# Fitting an antibody Fv to a DC1 domain-containing protein

A surface that places arginines beside hydrophobic side chains poses a mixed chemical problem. Charged groups need water or polar partners, while their nonpolar neighbours favor burial. The target here, a DC1 domain-containing protein from Musaceae, presents such a surface, mostly on loops near its N-terminus.

Target sequence: MTRIRHFTHPNCVLTLTCQQSFICNGCGVAGYGNSYRCNRCDFDLHESCAKCPQSISCSMHCHSLTLTQSGGCRTCSVCCQTTSQLVYQCGPCGFVAHPLCVQGRRC

Starting antibody Fv: VH: QITLKESGPTLVKPTQTLTLTCTFSGFSPVAYFALDSWIRQPPGKALEWLASIGLGGDKYYNPSLKSRLTVTKDTSKNQVVLTMTNMDPVDTATYYCARLTEYLEWYWGQGTLVTVSS VL: DIQMTQSPSSLSTSVGDRVTITCRASQDIGEDVAWYQQKPGKAPKLLIYDATTLRSGVASRFSGSGSGTDFTFTISSLQPEDVATYFCQQDYNVRFTFGQGTKLEIK

Backbone model:
């Protein structure tokens, strides 16, 4: 799909746009090539961040992880770098991770 | 099969409060965006957006009607409820619920005609 | 709010004819226009979104064009089942607005 709406940016349609580089407003990590973009708001998502499942299981954590947009200013349990608003987390356990760190490293 | 069904009174007296319920079925629980909307159409006139409620509970109101509208969501019942206060004969219309998905598709209910008269 | 001004208000033409309906937005909305068909007593049916993209399952005789403020909806060869009212809608933001509609009839 070349145009979508996403819960992280509900007020604008995001358009699949080829760019040299961008910073994902979901996960805060640099991206290259395609992003789902709103030019009006200067808002970008990685293709993978835009298509993240709401729940995921992976070998890095024994509980299912839930996607949320309230995870900013925390430390990713996988890469130890600062998170942005879009994270996978297990609230009771304190596990939190970038979407790319979890999806790219499932077993 | 995806369906939306509006329910509520079909006749309301002036000054009364209208309460309409939209019941959703057949939608996938794995959604990345949904905007559940109320839209009305007076007989022979254009569609008018009233209010919407998002997946996370964020609410949006038509500014010209905002003081009269409340939209709420009951996820356990798969329902969205519109309340519109101080009804007037000019509010006579067919009221639709509709869902906008992440892929920009609209799914519409059949609509319910609400007549406001004494 | 963004006003959508549609013309003509009604149109009567023959089976097989080309039908053209226009919509003007009160501000630049890029390609963020949808077109609907509505038959009496029925809910609107989405035909075209993003100004030019035909929804899956919609007949190829329907098309859309335009960008910015001026948008056109076309039926290349009118069929008897196309008798309906047609609306434009802006989806530039979540404060959706609609054209007044064009009532299409067969002579």
């Amino acid at each position: 799909m070349t145009r979508i709406r996403h819960f992280t940016h509900p007020n604008c349609v995001l358009t699949l746009t080829c760019q040299q580089s961008f910073i994902c407003n979901g996960c805060g990590v640099a991206g290259y090539g395609n992003s789902y973009r709103c030019n009006r708001c200067d808002f970008d998502l990685h293709e993978s961040c835009a298509k993240c499942p709401q729940s995921i299981s992976c070998s890095m954590h024994c509980h299912s992880l839930t996607l949320t947009q309230s995870g900013g200013c925390r430390t990713c349990s996988v890469c130890c770098q600062t998170t942005s608003q879009l994270v996978y987390q297990c609230g009771p356990c304190g596990f939190v991770a970038h979407p790319l760190c979890v999806q790219g490293r499932r077993c | 099969q995806i369906t939306l069904k509006e329910s509520g009174p079909t006749l309301v007296k002036p000054t009364q409060t209208l309460t309409l319920t939209c019941t959703f079925s057949g939608f996938s629980p794995v959604a990345y965006f949904a905007l559940d909307s109320w839209i009305r159409q007076p007989p022979g006139k254009a569609l008018e957006w009233l209010a919407s409620i998002g997946l996370g509970g964020d609410k949006y109101y038509n500014p010209s009607l905002k003081s009269r509208l409340t939209v709420t969501k009951d996820t356990s019942k798969n329902q969205v409820v519109l309340t519109m206060t101080n009804m007037d004969p000019v509010d006579t219309a067919t009221y639709y619920c509709a869902r906008l998905t992440e892929y920009l598709e609209w799914y519409w209910g059949q609509g319910t005609l609400v007549t406001v008269s004494s | 709010d963004i006003q959508m001004t549609q013309s003509p208000s009604s149109l009567s033409t023959s089976v097989g004819d080309r039908v053209t309906i226009t919509c003007r937005a009160s501000q630049d909305i890029g390609e963020d226009v949808a077109w609907y068909q509505q038959k009496p007593g029925k809910a609107p049916k989405l035909l075209i979104y993003d100004a030019t993209t035909l929804r899956s399952g919609v007949a190829s005789r329907f098309s859309g064009s335009g960008s910015g403020t001026d948008f056109t909806f076309t039926i290349s060869s009118l069929q008897p089942e196309d008798v309906a009212t047609y609306f434009c809608q802006q989806d530039y933001n979540v404060r959706f607005t609609f054209g007044q509609g064009t009532k299409l009839e067969i002579k």

Residues are numbered sequentially along each chain, not by an antibody convention. All structures and outcomes described here are model predictions, and none comes from an experiment. Each step mutates the template, meaning the best design so far, and is compared with it.

## Step 1: heavy-chain G to Q at position 56

The binder is changed by G to Q at heavy-chain position 56, and predicted binding improves. Glycine at this CDR-H2 position has no lasting contact with the target, whereas glutamine rests against target F7. The gain probably comes from supplying a side chain that can cover part of the aromatic ring. The mutation joins the template.

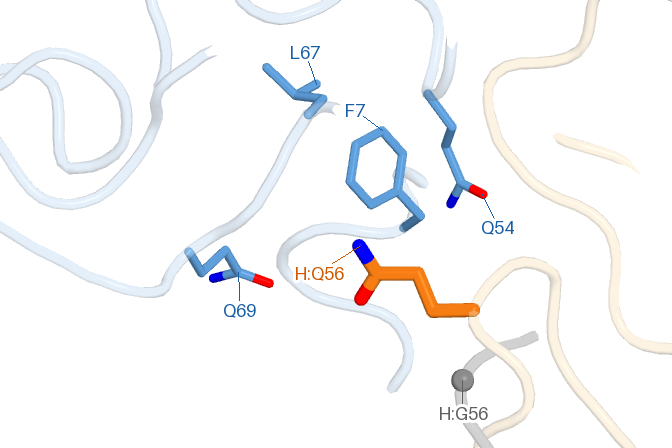
Heavy-chain G to Q at position 56, with the old residue in gray, the new in orange, and target F7, Q54, L67 and Q69 in blue. Each close-up shows one of several predicted models, with close polar atoms joined by dashes; the description keeps to bonds found in a majority of the models.

## Step 2: light-chain D to V at position 32 and V to K at position 94

Light-chain D to V at position 32, with V to K at position 94, is a predicted loss for binding. In CDR-L1, V32 gives up a salt bridge to target R3 and lies against target V13. In CDR-L3, K94 meets target P10 instead of N11. Light-chain D91 gains a salt bridge to target R5, apparently too little compensation. Either mutation could be responsible, and neither is kept.

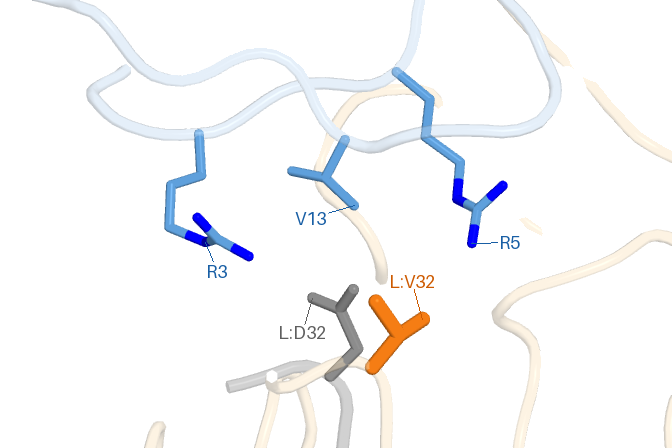
Light-chain D to V at position 32, with target R3, R5 and V13.

## Step 3: heavy-chain F to W at position 33 and light-chain E to I at position 31

The short version for heavy-chain F to W at position 33 with light-chain E to I at position 31: much worse predicted binding. W33 retains the phenylalanine's contacts with target R5, H6 and P10, while I31 touches target R3 without the former salt bridge. Heavy-chain L100 and L104 lose contact with target R5 and I4, respectively. The larger ring may crowd CDR-H3, but the mutations are not tested separately. The template stands.

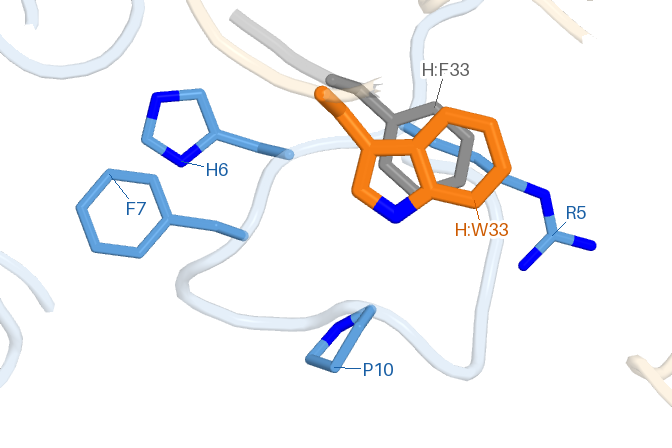
Heavy-chain F to W at position 33, with target R5, H6, F7 and P10.

## Step 4: light-chain Y to V at position 92

Our model suggests that light-chain Y to V at position 92 has little effect on recognition. The CDR-L3 tyrosine lies against target R40 and hydrogen-bonds to it, whereas valine only grazes that region. Either those contacts are worth little, or new ones, such as light-chain N93 against target N11, offset them. The template keeps tyrosine.

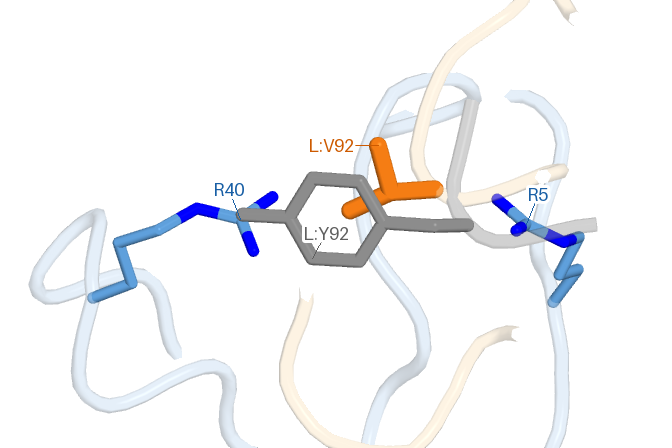
Light-chain Y to V at position 92, with target R5 and R40.

## Step 5: heavy-chain F to T at position 33

By the model's reckoning, the variant with heavy-chain F to T at position 33 is a stronger binder than the template. This CDR-H1 residue trades ring contacts with target R5, H6 and P10 for a backbone hydrogen bond to target Q54. Heavy-chain A34 now reaches target R5, and heavy-chain L35 and Y60 reach target P10, although heavy-chain Y32 loses its hold on target F7, K51 and C52. Removing bulk plausibly lets the neighbouring residues settle closer. T33 is carried forward.

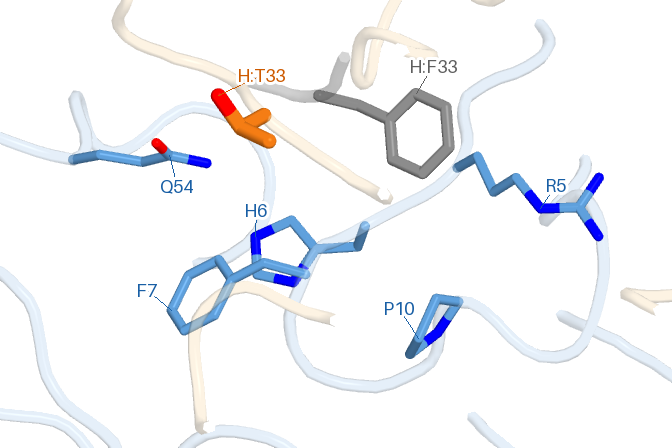
Heavy-chain F to T at position 33, with target R5, H6, F7, P10 and Q54.

## Step 6: heavy-chain L to F at position 100 and E to R at position 102

Swapped into the template, heavy-chain L to F at position 100 and E to R at position 102 severely impair modelled binding. In CDR-H3, L100 normally lies against target R5, while E102 pairs backbone to backbone with that arginine and hydrogen-bonds to target Q54 and the target F7 backbone. The variant sits differently: F100 skims target R105, and R102 presses against it, close to the like charge of target R106. Disruption of the glutamate's network is a plausible cause, though added bulk may contribute. Both mutations are dropped.

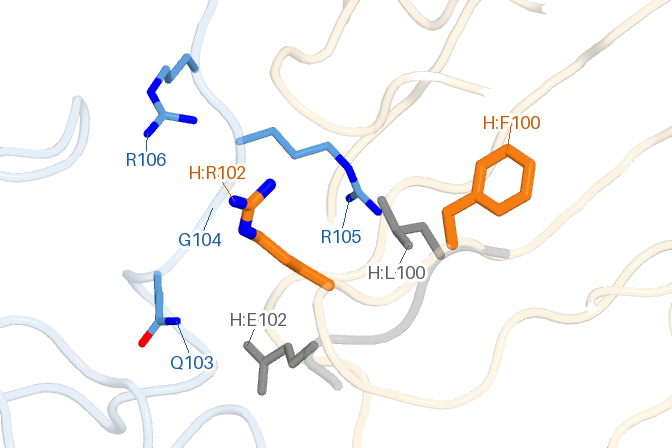
Heavy-chain L to F at position 100 and E to R at position 102, with the old binder laid onto the new pose beside target Q103, G104, R105 and R106.

## Step 7: heavy-chain A to V at position 34

The binder is changed by A to V at heavy-chain position 34, with no net effect on predicted binding. Alanine touches target R5, and valine extends to target H6 and P10 as well. However, heavy-chain E102 and Y60 lose packing against these same residues, so contact seems merely to be redistributed. Alanine stays.

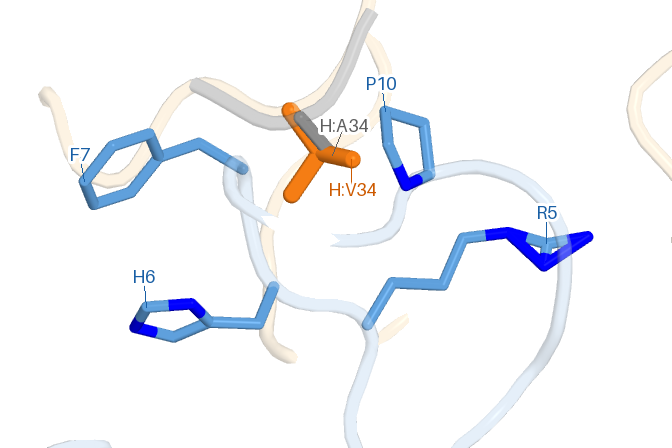
Heavy-chain A to V at position 34, with target R5, H6, F7 and P10.

## Step 8: light-chain E to R at position 31

Light-chain E to R at position 31 is computed to be binding-neutral. A salt bridge with target R3 gives way to contact between like charges, which would ordinarily be costly. Arginines can stack, however, and nearby light-chain D32 and D50 may satisfy the target's charge. The template retains glutamate.

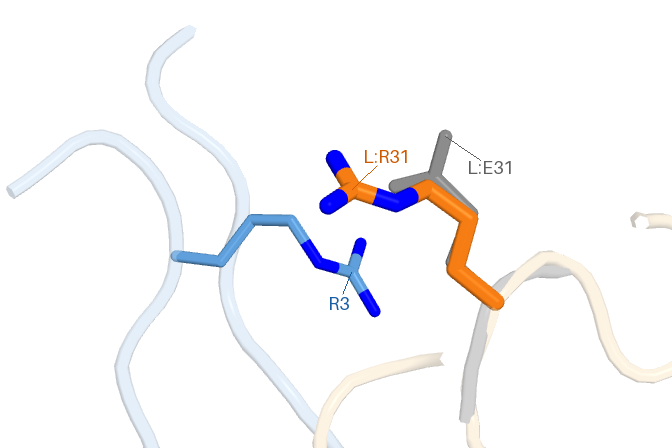
Light-chain E to R at position 31, with target R3.

## Step 9: heavy-chain A to R at position 34

The short version for heavy-chain A to R at position 34: binding is expected to be far worse. The model cannot place the variant reliably, so its contacts are unknown. Since alanine sits against target R5, a reasonable inference is that this space accepts valine but not a long, positively charged side chain. The mutation is discarded.

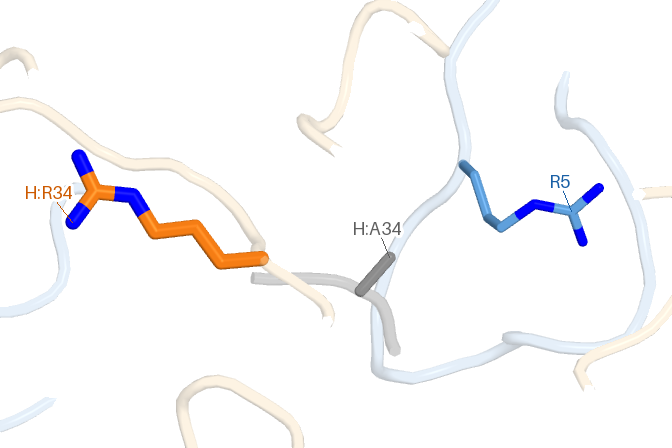
Heavy-chain A to R at position 34, with target R5.

## Step 10: heavy-chain Y to G at position 32 and light-chain V to T at position 94

Our model suggests that heavy-chain Y to G at position 32, with light-chain V to T at position 94, enhances recognition. The tyrosine's contact with target P53 disappears, leaving glycine just brushing target Q54, and heavy-chain E102 loses its packing against target F7. Threonine, like valine, rests on target N11. Glycine may relax CDR-H1, or threonine may better suit a polar neighbour, but the contacts do not explain the gain. Both mutations enter the template.

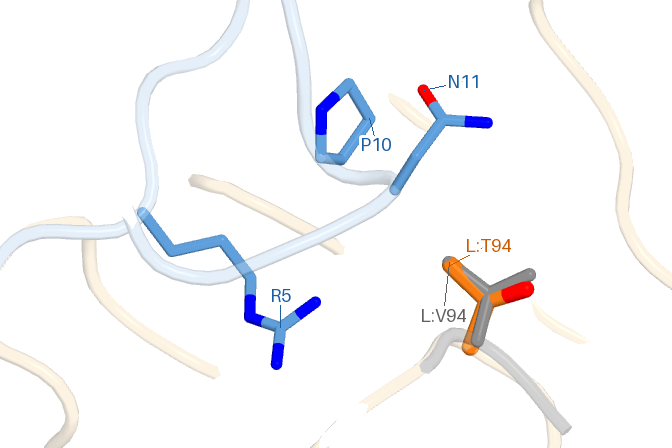
Light-chain V to T at position 94, with target R5, P10 and N11.

## Step 11: light-chain E to R at position 31

By the model's reckoning, light-chain E to R at position 31 gives about as good a binder as the updated template. Like-charge contact again replaces the salt bridge to target R3, and light-chain D32 also loses touch with target V13. The same outcome in a different background suggests that this salt bridge is dispensable. The template is unchanged.

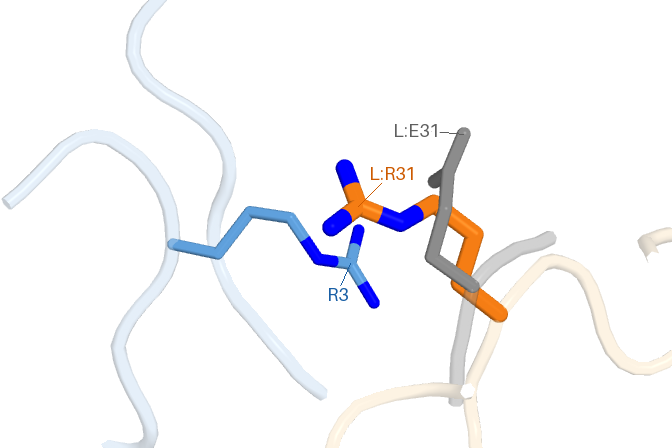
Light-chain E to R at position 31, beside target R3.

## Step 12: light-chain E to N at position 31 and D to K at position 50

Swapped into the template, light-chain E to N at position 31 and D to K at position 50 sharply reduce predicted binding. Both positions lose their salt bridges to target R3. N31 still hydrogen-bonds to it, but K50, in CDR-L2, merely grazes target M1. Heavy-chain L104 also loses contact with target I4 and R5. Given the tolerance at position 31, charge reversal at position 50 is the likelier cause, although it is not isolated. Neither mutation is kept.

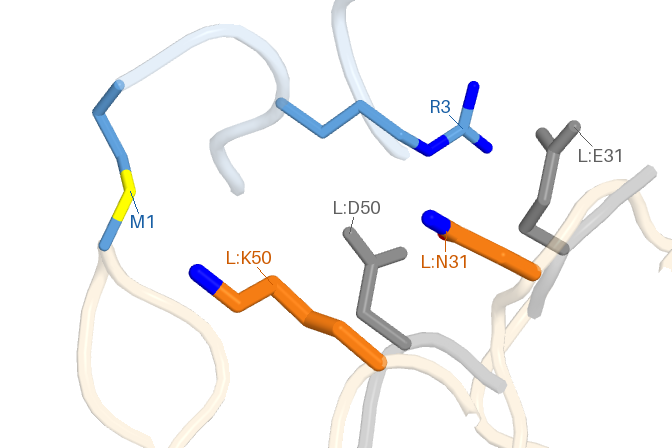
Light-chain E to N at position 31 and D to K at position 50, with target M1 and R3.

## Step 13: light-chain Y to D at position 92

The binder is changed by Y to D at light-chain position 92, and computed binding stays about level. Aspartate replaces the tyrosine's packing and side-chain hydrogen bond to target R40 with a salt bridge, while the backbone hydrogen bond persists. The new attraction may only repay the lost packing and the cost of shedding water. Tyrosine remains.

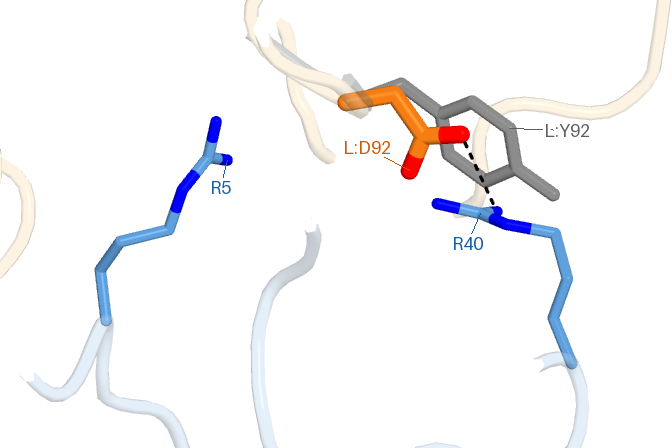
Light-chain Y to D at position 92, with target R5 and R40.

## Step 14: heavy-chain L to Y at position 55 and light-chain D to K at position 32

Heavy-chain L to Y at position 55, with light-chain D to K at position 32, is a large predicted loss for binding. In the template, L55 lies against target F7 and Q54, while D32 pairs with target R3 and touches target V13. No dependable arrangement emerges for the variant. Crowding by tyrosine and repulsion from lysine are both possible causes. The template stands.

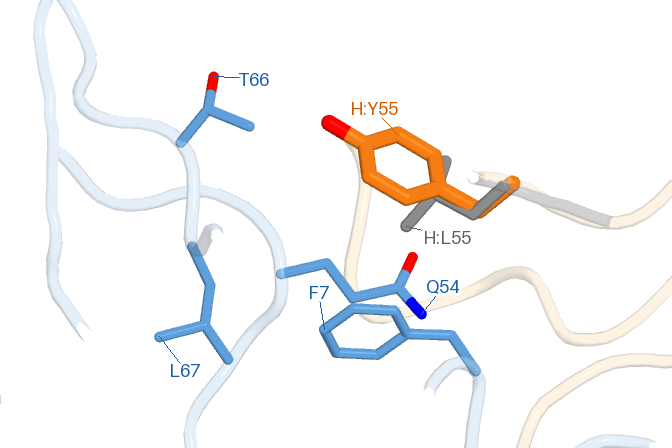
Heavy-chain L to Y at position 55, with the variant laid onto the earlier pose beside target F7, Q54, T66 and L67.

## Step 15: heavy-chain L to F at position 35

The short version for heavy-chain L to F at position 35: much weaker modelled binding. Phenylalanine keeps the leucine's contact with target P10 and also reaches target R5, which heavy-chain L100 no longer touches. The ring may intrude on space that CDR-H3 fills better, so an added contact need not be a benefit. Leucine stays.

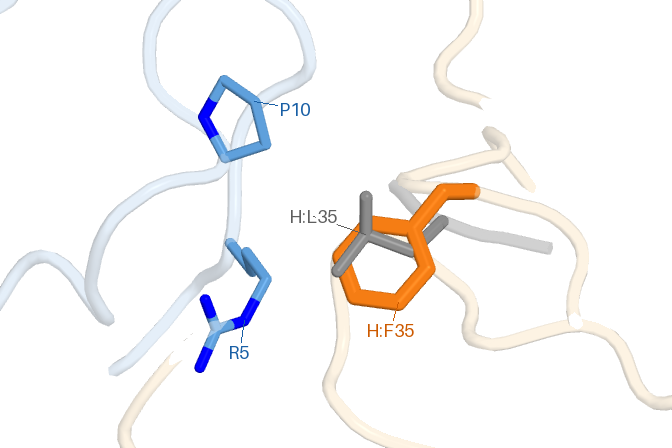
Heavy-chain L to F at position 35, with target R5 and P10.

## Step 16: light-chain Y to F at position 92

Our model suggests that light-chain Y to F at position 92 leaves recognition much the same. Removing the hydroxyl eliminates the side-chain hydrogen bond to target R40 but preserves the packing and backbone hydrogen bond. As with valine and aspartate, side-chain identity seems to matter little here. The template is retained.

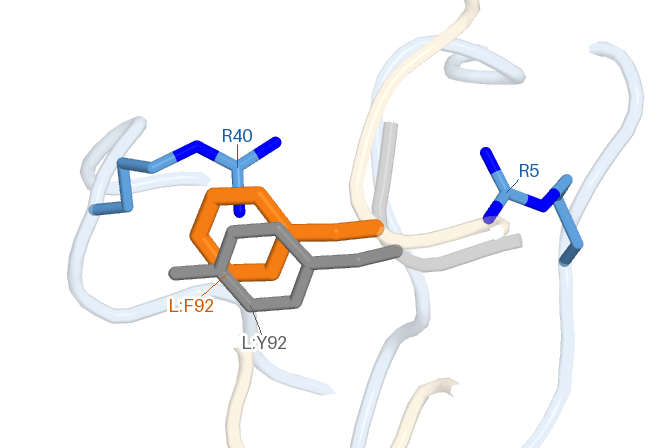
Light-chain Y to F at position 92, with target R5 and R40.

## Step 17: heavy-chain L to D at position 100

By the model's reckoning, heavy-chain L to D at position 100 gives a weaker binder than the template. Nonpolar contact with target R5 becomes a salt bridge, and light-chain E31 loses its bridge to target R3. Arginine offers a hydrocarbon stem as well as a charge, and covering it with leucine may be worth more than an ion pair that requires dehydrating aspartate. Leucine is kept.

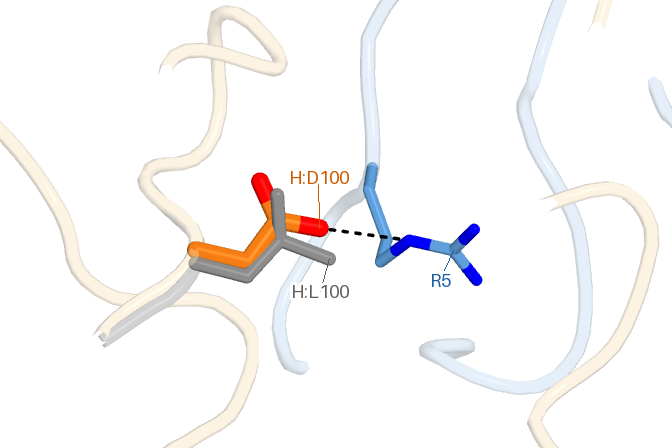
Heavy-chain L to D at position 100, with target R5.

## What this target wants from a binder

The best design is the template from step 10, predicted to bind far better than the start. It carries heavy-chain Y to G at position 32, F to T at position 33 and G to Q at position 56, together with light-chain V to T at position 94.

Final Fv: VH: QITLKESGPTLVKPTQTLTLTCTFSGFSPVAGTALDSWIRQPPGKALEWLASIGLQGDKYYNPSLKSRLTVTKDTSKNQVVLTMTNMDPVDTATYYCARLTEYLEWYWGQGTLVTVSS VL: DIQMTQSPSSLSTSVGDRVTITCRASQDIGEDVAWYQQKPGKAPKLLIYDATTLRSGVASRFSGSGSGTDFTFTISSLQPEDVATYFCQQDYNTRFTFGQGTKLEIK

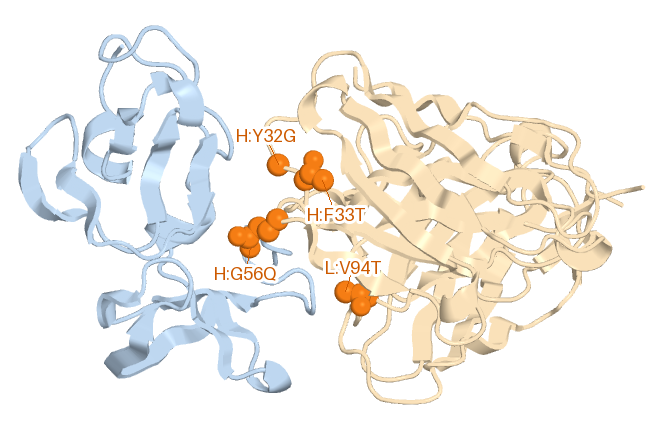
The final complex, with the target in pale blue, the binder in pale orange, and side chains that differ from the start as orange spheres.

The predictions favor a heavy-chain CDR-H3 laid along the target's N-terminal segment, with E102 supplying hydrogen bonds and L100, Y103 and L104 supplying packing. Elsewhere in the heavy chain, they favor modest bulk: threonine at 33, alanine or valine at 34, and leucine at 35. Heavy-chain L55 and Q56 cover target F7. Heavy-chain G32 and light-chain T94 are supported only as a pair.

In the light chain, the predictions favor keeping acidic D32 and D50 beside target R3, although that evidence comes from paired mutations. Light-chain position 31 accepts glutamate or arginine, and position 92 accepts aromatic, aliphatic or acidic side chains.

The changes to avoid are those that appear to crowd target R5 or replace its nonpolar partners with charges: arginine at heavy-chain 34, phenylalanine at heavy-chain 35 and aspartate at heavy-chain 100. With less certainty, the predictions also disfavor positive charge at heavy-chain 102 and at light-chain 32 and 50.